An aspartate on one of the helices of the target, a DUF1654 domain-containing protein from Pseudomonas, sits amid a site that is part charged and part hydrophobic. The binder is a 119-residue nanobody. Every structure and outcome described here is computed, not measured.

Target sequence: MNHTASIPALPTAYDLLNTRIQRIIHAPAAQQACQACISRLPGEDEGDWAHLLESFDRSNQWLLDPQRDGSIVLRWSSAA

Starting nanobody: QVQLQESGGGLVQSGGSLRLSCAASRNSSKILTMGWYRQAPGNQRELVASINRAGDTKYVDSVKGRFTISRDIAENTVYLQMNSLNPEDTAVYYCKGLLLSGGGLSHYWGKGTQVTVSS

Computed backbone of the complex, before any changes:
């Protein structure tokens, strides 16, 4: 039985991961450069990470540019 | 190890058509966006066309309306239909895939296939 409607659902591990990545994307330096470097942190689930990367690839907004060190540079365009 | 193998290159007269194919050697890995790049002698390798798993495509302006990229996701195969070829399309064509495996992401390249368009 779920909690009452007045109690919001707790964020999942995926939600926390997505929030962390969104903060990186929206940082002023990243927005000015139209790119950000992202990586999976210790403790973050590999399946969640893979799902996040698939979601970026499926959207037409983003370019994923994997680096030799295992990080990923995420690139996008300025608003037209 | 993932290997990408191109096929379908060759010699064709101006105005002719060719169809390139690129197949991945491993079926257990997930390949995200796939694409075709080309390199003429003395030039840098340039994007020709790409396609993601949702079917969204991108083309370089010089091939729009003449080339069509498509893919068979189940077979990890990408195709490039090249119509109305002209000598400026002469190049080695390379397949590229974005591979997702074990939480890691990497680019993989094929060995290339020669396309030669005679006048």
């Amino acid at each position: 039985m779920n909690h009452t409607a007045s109690i919001p659902a707790l964020p999942t591990a995926y939600d926390l991961l997505n929030t962390r990545i969104q903060r990186i994307i929206h940082a002023p330096a990243a927005q000015q450069a139209c790119q950000a470097c992202i990586s999976r942190l210790p403790g973050e689930d590999e399946g969640d990470w893979a799902h996040l990367l698939e979601s970026f690839d499926r959207s037409n907004q983003w370019l994923l540019d994997p680096q030799r060190d295992g990080s990923i540079v995420l690139r996008w365009s300025s608003a037209a | 190890q993932v290997q990408l193998q191109e096929s379908g290159g060759g010699l064709v007269q101006s105005g002719g058509s060719l169809r390139l194919s690129c197949a991945a050697s491993r079926n257990s890995s997930k390949i995200l966006t796939m694409g075709w790049y080309r390199q003429a002698p003395g030039n840098q390798r340039e994007l020709v066309a790409s396609i993601n798993r949702a079917g969204d495509t991108k083309y370089v302006d010089s091939v729009k309306g003449r080339f069509t990229i498509s893919r068979d996701i189940a077979e990890n195969t990408v195709y490039l239909q090249m119509n109305s070829l002209n000598p400026e399309d002469t190049a080695v064509y390379y397949c590229k895939g974005l591979l997702l495996s074990g939480g890691g992401l990497s680019h993989y390249w094929g060995k290339g296939t020669q396309v030669t368009v005679s006048s």

Numbering runs sequentially along each chain, without an antibody scheme. That aspartate is the target's Asp57, and the nanobody meets it with Leu32 and Thr33 of CDR1 and Asn52 of CDR2. Nearby, Lys30 of CDR1 pairs with the target's Glu54, while CDR3 covers a hydrophobic patch formed by the target's Leu53, Leu64, Pro66 and Ile72. All mutations are in the nanobody, and each variant is built on the running best, initially the starting design.

## Variant 1

With aspartate in place of Ala54, tyrosine in place of Leu100 and leucine in place of Ser106, predicted affinity falls sharply. No reliable binding pose emerges. Of the original residues, only Leu100 in CDR3 makes substantial contact, against the target's Ala50 and Glu54. Tyrosine may fit poorly there, but the mutations cannot be separated.

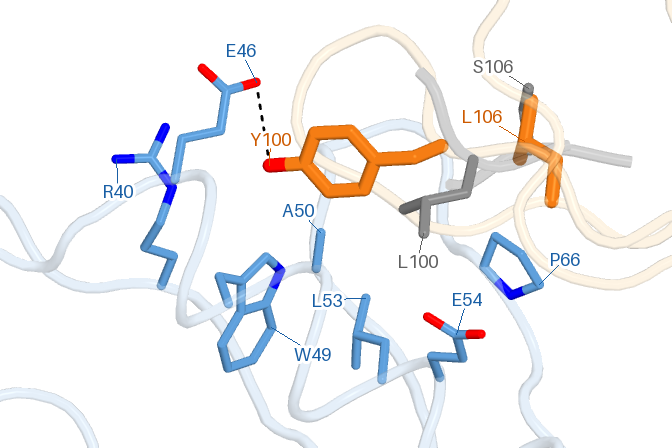
Tyrosine in place of Leu100 and leucine in place of Ser106 near the target's Ala50, Glu54 and Pro66, with old side chains gray, new ones orange and target residues blue. The close-ups each come from a single predicted structure, whose polar contacts are dashed; the text follows the consensus of the predictions, so the two can differ.

## Variant 2

Arginine in place of Thr33, lysine in place of Asn52 and lysine in place of Leu100 give a variant predicted to bind far more weakly. Its placement is uncertain. Positive charge might seem to suit the target's Asp57, but Thr33 already hydrogen-bonds to it, and Asn52 to the backbone there. Long side chains probably cannot reproduce that close geometry.

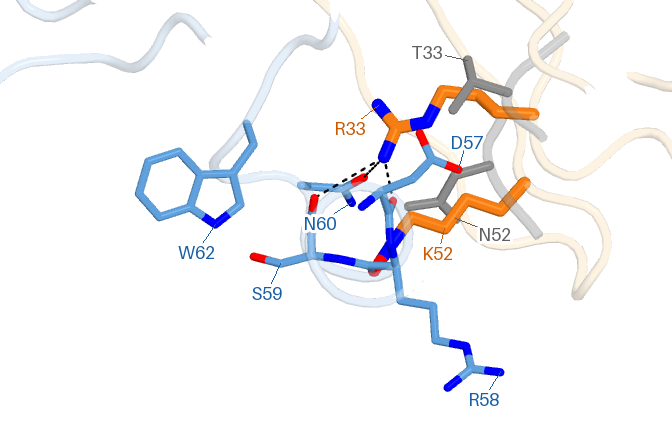
Lysine in place of Asn52 and arginine in place of Thr33, with the target's Asp57 and Arg58.

## Variant 3

Here we have valine in place of Leu32, glutamine in place of Asn52 and isoleucine in place of Leu98, and predicted affinity falls steeply. Conservative as these are, the model finds no convincing pose. Glutamine sets the amide farther out, and the beta-branched residues reshape side chains that rested on the target's Asp57 (Leu32) and its Leu64 and Pro66 (Leu98).

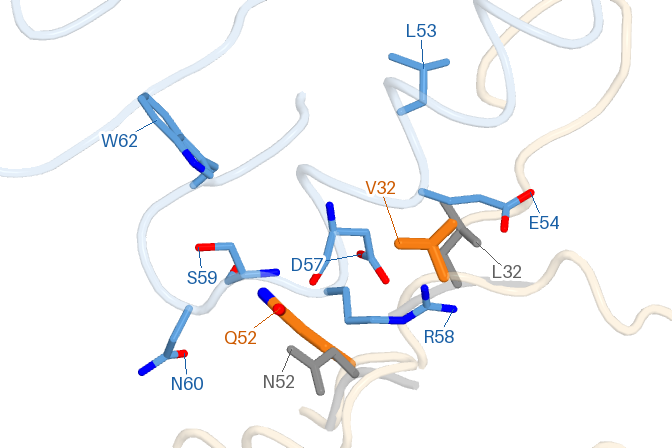
Glutamine in place of Asn52 and valine in place of Leu32, overlaid on the earlier pose near the target's Asp57 and Arg58.

## Variant 4

Leucine in place of Thr33, threonine in place of Ser106 and valine in place of His107 make predicted affinity fall a long way. Again the pose is unresolved. Leucine has no hydroxyl to offer the target's Asp57, a plausible cause, although the CDR3 mutations also alter residues beside the target's Pro66.

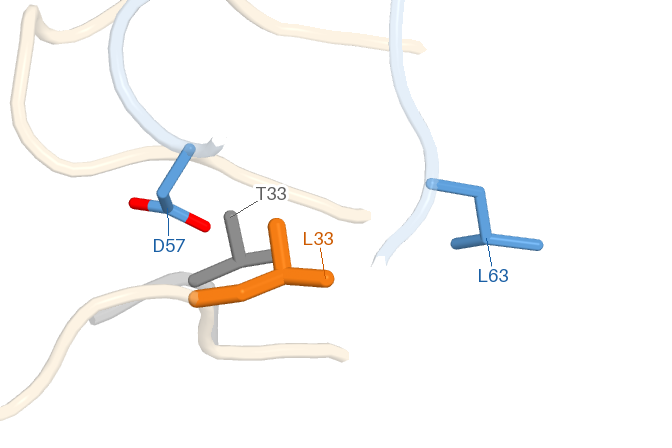
Leucine in place of Thr33, overlaid on the earlier pose beside the target's Asp57 and Leu63.

## Variant 5

This variant has histidine in place of Asn52, serine in place of Lys58 and valine in place of Leu105, and is predicted to bind much more weakly. It cannot be placed with confidence. Leu105 in CDR3 spans the target's hydrophobic patch, which valine may be too short to do, and the Asn52 amide is gone too.

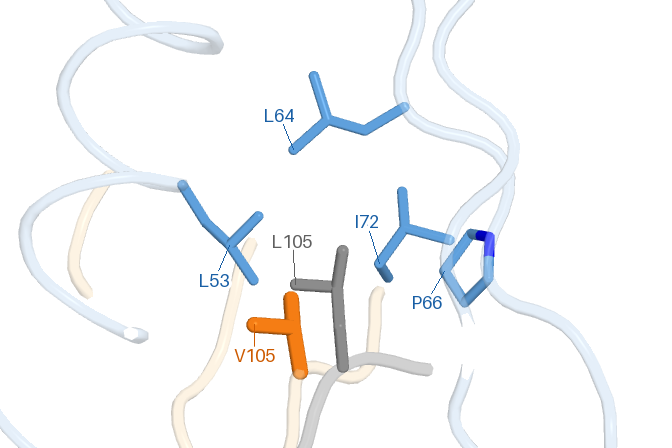
Valine in place of Leu105, with the target's Leu53, Leu64, Pro66 and Ile72.

## Variant 6

Predicted affinity falls heavily with asparagine in place of Leu98 and serine in place of Gly102, both in CDR3. Leu98 lay against the target's Leu64 and Pro66, whereas asparagine only grazes the target's Asp57. Leu105 also loses the target's Leu53, though Leu100 picks it up. Position 102 still just brushes the target, so lost hydrophobic packing is the likelier explanation.

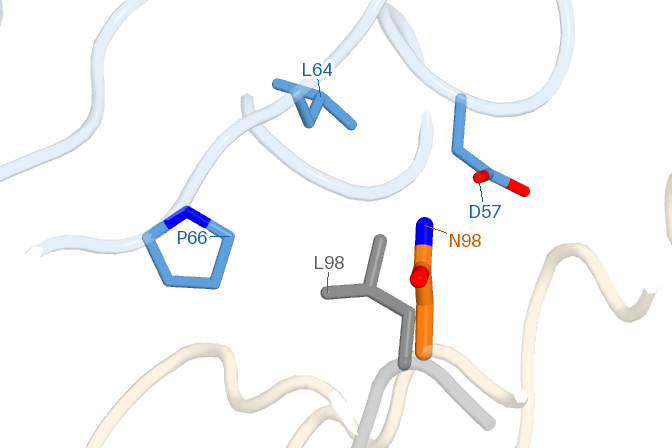
Asparagine in place of Leu98, with the target's Asp57, Leu64 and Pro66.

## Variant 7

With glycine in place of Ser29, glycine in place of Ala54 and asparagine in place of Asp56, predicted affinity rises. Asn56 in CDR2 keeps the aspartate's contact with the target's Asn60 and adds a hydrogen bond to the backbone of the target's Arg58. An amide can donate where a carboxylate cannot, which may explain the gain, though the glycines could help by changing loop conformation. This becomes the running best.

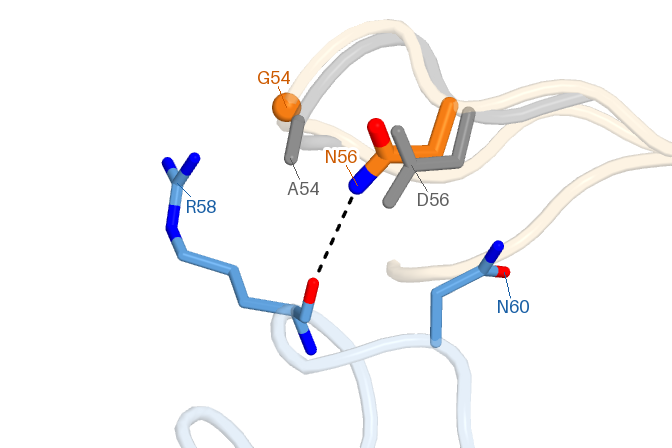
Asparagine in place of Asp56 and glycine in place of Ala54, with the target's Arg58 and Asn60.

## Variant 8

Tyrosine in place of Lys30 and asparagine in place of Leu100 leave the nanobody predicted to bind far more weakly. Tyrosine still touches the target's Glu54, but the salt bridge is gone. Asn100 hydrogen-bonds to the backbone of the target's Ala50 while losing Glu54, and the nanobody's Gly103 gives up its backbone bond to the target's Trp49. The new bond apparently does not make up for these losses.

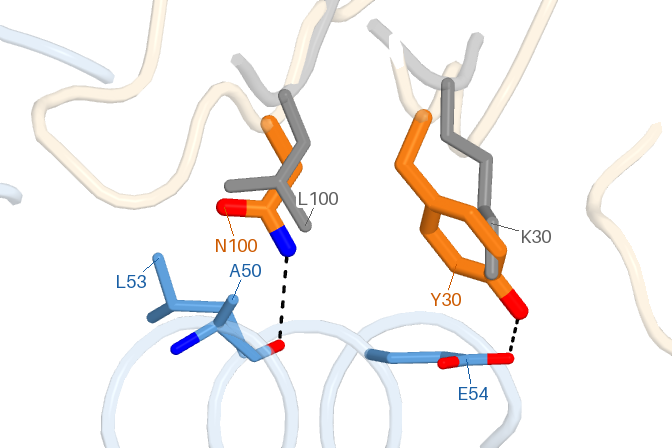
Asparagine in place of Leu100 and tyrosine in place of Lys30, with the target's Ala50, Leu53 and Glu54.

## Variant 9

Next come leucine in place of Asn52, phenylalanine in place of Leu105 and phenylalanine in place of Ser106, and predicted affinity falls drastically. No dependable pose remains. Leucine cannot make the side-chain hydrogen bonds of Asn52, and the rings may crowd the target's hydrophobic patch.

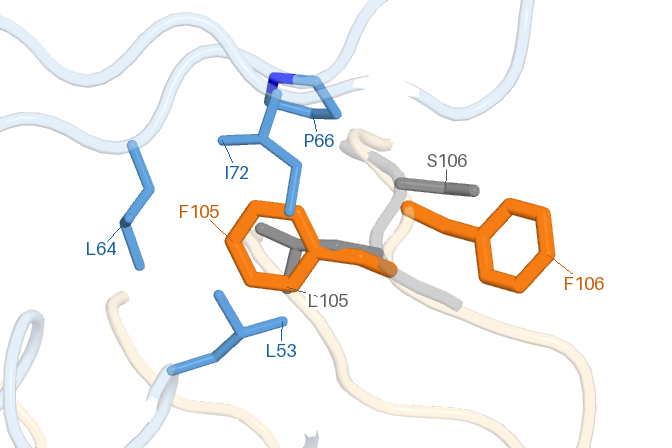
Phenylalanine in place of both Leu105 and Ser106, overlaid on the earlier pose at the target's Leu53, Leu64, Pro66 and Ile72.

## Variant 10

Combining arginine in place of Leu32, glutamine in place of Asn52 and asparagine in place of Leu100 makes predicted affinity fall sharply. The model cannot settle on a complex. Asn100 still allowed a pose in variant 8, which suggests trouble from the two mutations facing the target's Asp57.

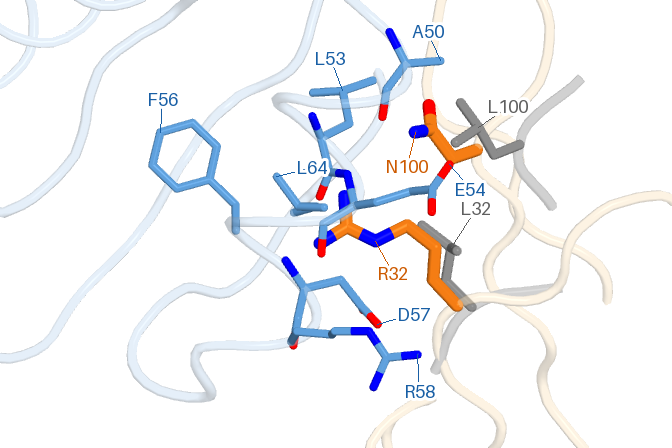
Arginine in place of Leu32 and asparagine in place of Leu100, overlaid on the earlier pose near the target's Ala50, Glu54 and Asp57.

## Variant 11

Given valine in place of Leu99 and alanine in place of Gly103, the nanobody is predicted to bind more tightly. In CDR3, position 103 trades its backbone hydrogen bond to the target's Trp49 for packing against the target's Glu46, while position 99 has no lasting contact either way. The added methyl may fill a small space, or the pair may steady the loop. Both mutations join the running best.

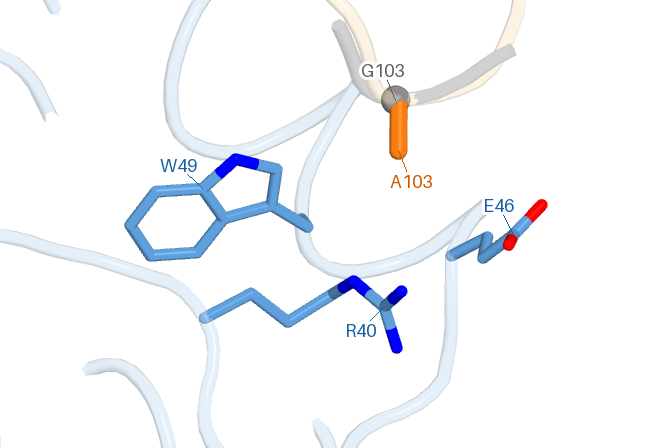
Alanine in place of Gly103, with the target's Arg40, Glu46 and Trp49.

## Variant 12

With phenylalanine in place of Leu100 and serine in place of Gly102, predicted affinity falls a long way. The ring reaches the target's Trp49 and Leu53 and keeps Ala50, but leaves Glu54, and the nanobody's Ala103 comes off the target's Glu46. Either the bulkier side chain or the loss of glycine's flexibility could be displacing the loop.

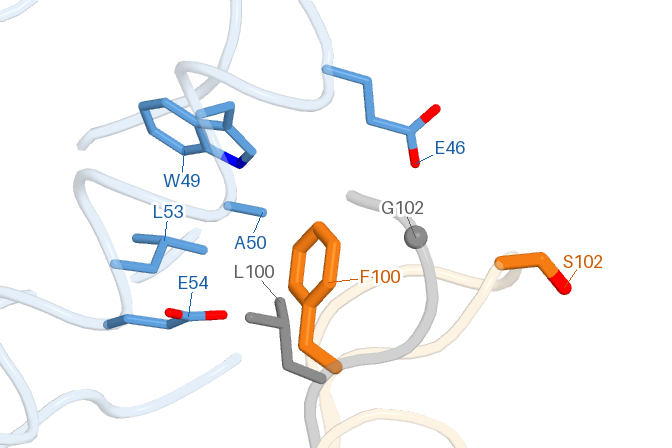
Phenylalanine in place of Leu100 and serine in place of Gly102, with the target's Glu46, Trp49, Ala50, Leu53 and Glu54.

## Variant 13

A variant with arginine in place of Leu32 and leucine in place of Asn52 is predicted to bind much more weakly. Its pose is unreliable, as with every replacement of Asn52 so far. Lost hydrogen bonds to the backbone of the target's Asp57 and Arg58 are a reasonable suspect, though Asn52 has never been changed alone.

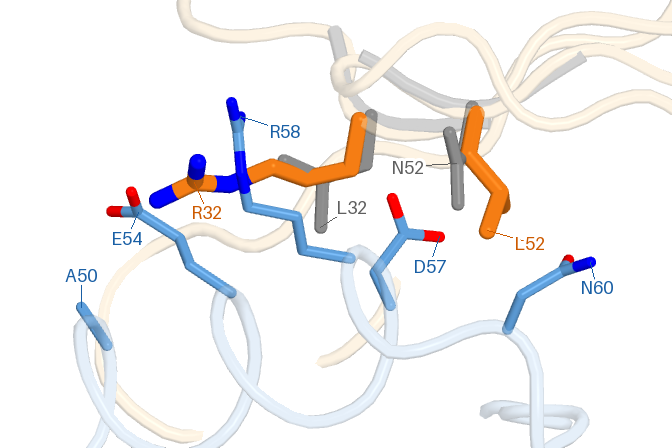
Leucine in place of Asn52 and arginine in place of Leu32, overlaid on the earlier pose near the target's Glu54, Asp57 and Arg58.

## Variant 14

Arginine in place of Ser101 and valine in place of Gly104 make predicted affinity rise. Neither CDR3 position holds a steady contact with the target before or after, so the contacts do not explain the gain. An effect on loop shape is conceivable. The running best now carries both.

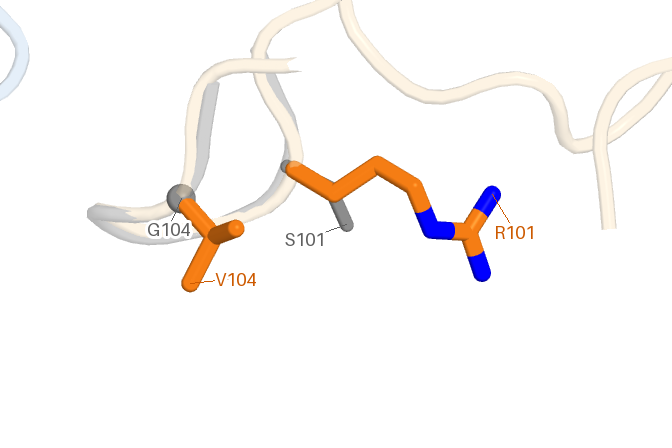
Arginine in place of Ser101 and valine in place of Gly104, with no target residue near enough to draw.

## Variant 15

With glycine in place of Lys30, serine in place of Thr57 and serine in place of Lys58, predicted affinity falls steeply. Glycine forfeits both the packing and the salt bridge with the target's Glu54. The two CDR2 residues had little or no contact to lose, which points toward position 30.

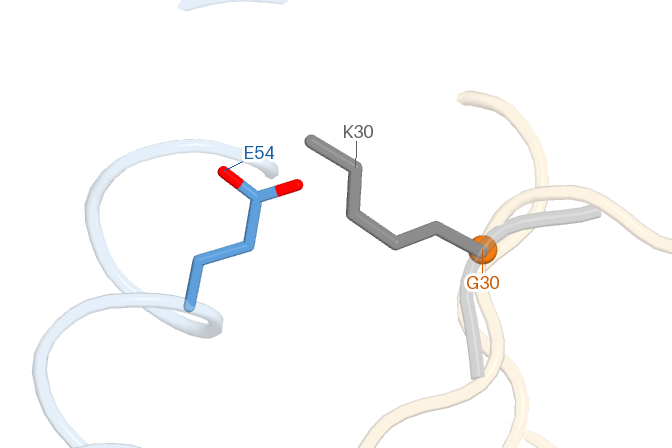
Glycine in place of Lys30, with the target's Glu54.

## Variant 16

Lysine in place of Leu98 and methionine in place of Leu105 yield a nanobody predicted to bind far more weakly. Yet the contacts look attractive. Methionine covers the same patch as leucine, and lysine forms a salt bridge with the target's Asp57 and a hydrogen bond to the backbone of its Leu64. Lysine does lose the target's Pro66, and burying a charge beside hydrophobic residues may cost more than the new bonds repay.

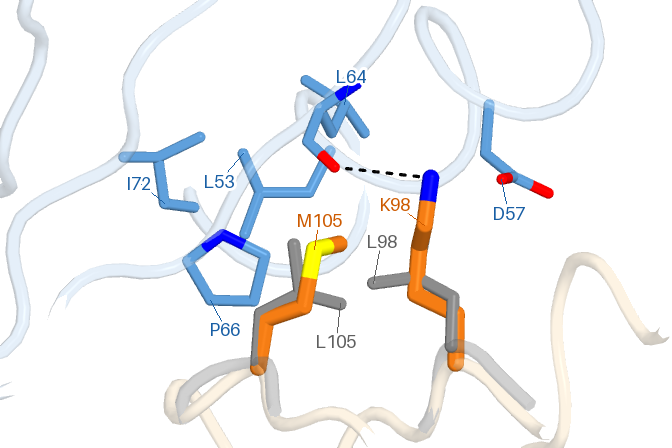
Methionine in place of Leu105 and lysine in place of Leu98, with the target's Leu53, Asp57, Leu64, Pro66 and Ile72.

## Variant 17

Predicted affinity falls with phenylalanine in place of Lys30, isoleucine in place of Leu100 and serine in place of Ala103. The salt bridge to the target's Glu54 disappears again, and position 100 shifts from that residue to the target's Leu53. Ser103 adds contact with the target's Arg40 and a backbone bond to its Trp49, perhaps why this loss is milder than the others involving Lys30.

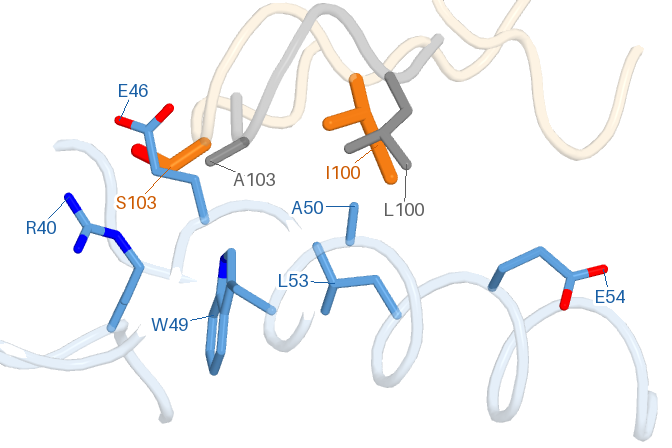
Serine in place of Ala103 and isoleucine in place of Leu100, with the target's Arg40, Glu46, Trp49, Ala50 and Leu53.

## Variant 18

With arginine in place of Lys58, threonine in place of Leu98 and methionine in place of Leu105, predicted affinity falls heavily. The arginine gains a hydrogen bond to the backbone of the target's Asn60, and methionine again keeps leucine's contacts. Threonine, however, lets go of the target's Leu64 and Pro66. That suggests position 98 is responsible, although an unseen cost of methionine remains possible.

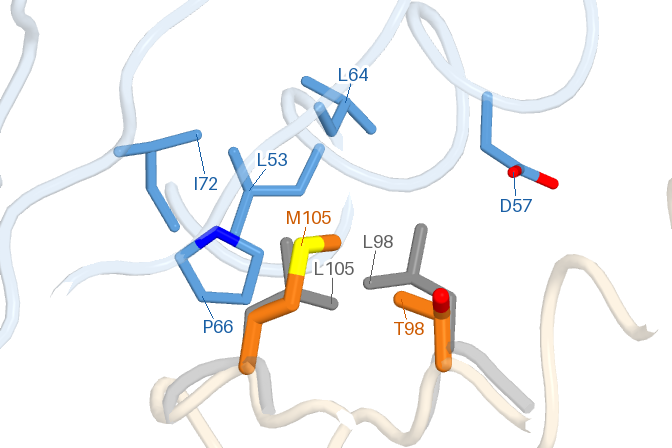
Methionine in place of Leu105 and threonine in place of Leu98, with the target's Leu53, Leu64, Pro66 and Ile72.

## What the target wants

The best design is variant 14, which carries Gly29, Gly54, Asn56, Val99, Arg101, Ala103 and Val104. It is predicted to bind far more tightly than the starting nanobody, with a confidently modelled interface.

Final nanobody: QVQLQESGGGLVQSGGSLRLSCAASRNSGKILTMGWYRQAPGNQRELVASINRGGNTKYVDSVKGRFTISRDIAENTVYLQMNSLNPEDTAVYYCKGLVLRGAVLSHYWGKGTQVTVSS

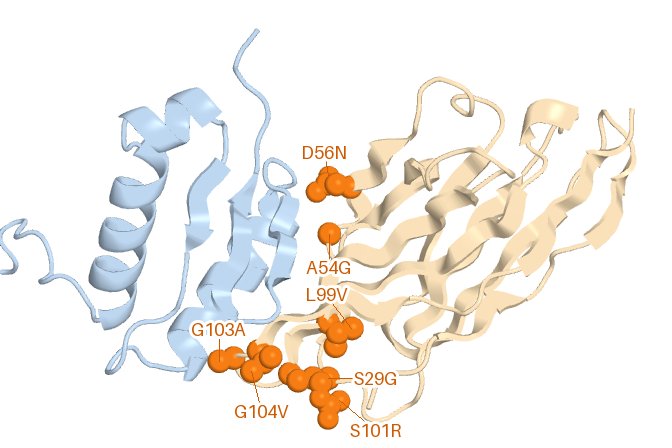
The whole final complex, with the target pale blue, the nanobody pale orange and side chains that differ from the start as orange spheres.

Around the target's Asp57 and Arg58, the predictions favor short polar side chains that hydrogen-bond at close range: Thr33, Asn52 and Asn56, with Leu32 packed alongside. For the target's Glu54 they favor the positive charge of Lys30. On the hydrophobic side they favor leucine at nanobody positions 98 and 105 over the target's Leu64 and Pro66, with His107 at the edge, and leucine at 100 against the target's Ala50 and Glu54. A small alanine at 103 suits the target's Glu46.

The predictions argue against replacing Thr33 or Asn52, removing the charge at 30, putting polar or charged residues at 98, or reshaping Leu100 and Leu105, even when new contacts appear. Since mutations always came in groups, each of these preferences is an inference. The predicted gains all come from leaving that core intact and changing the loop positions around it.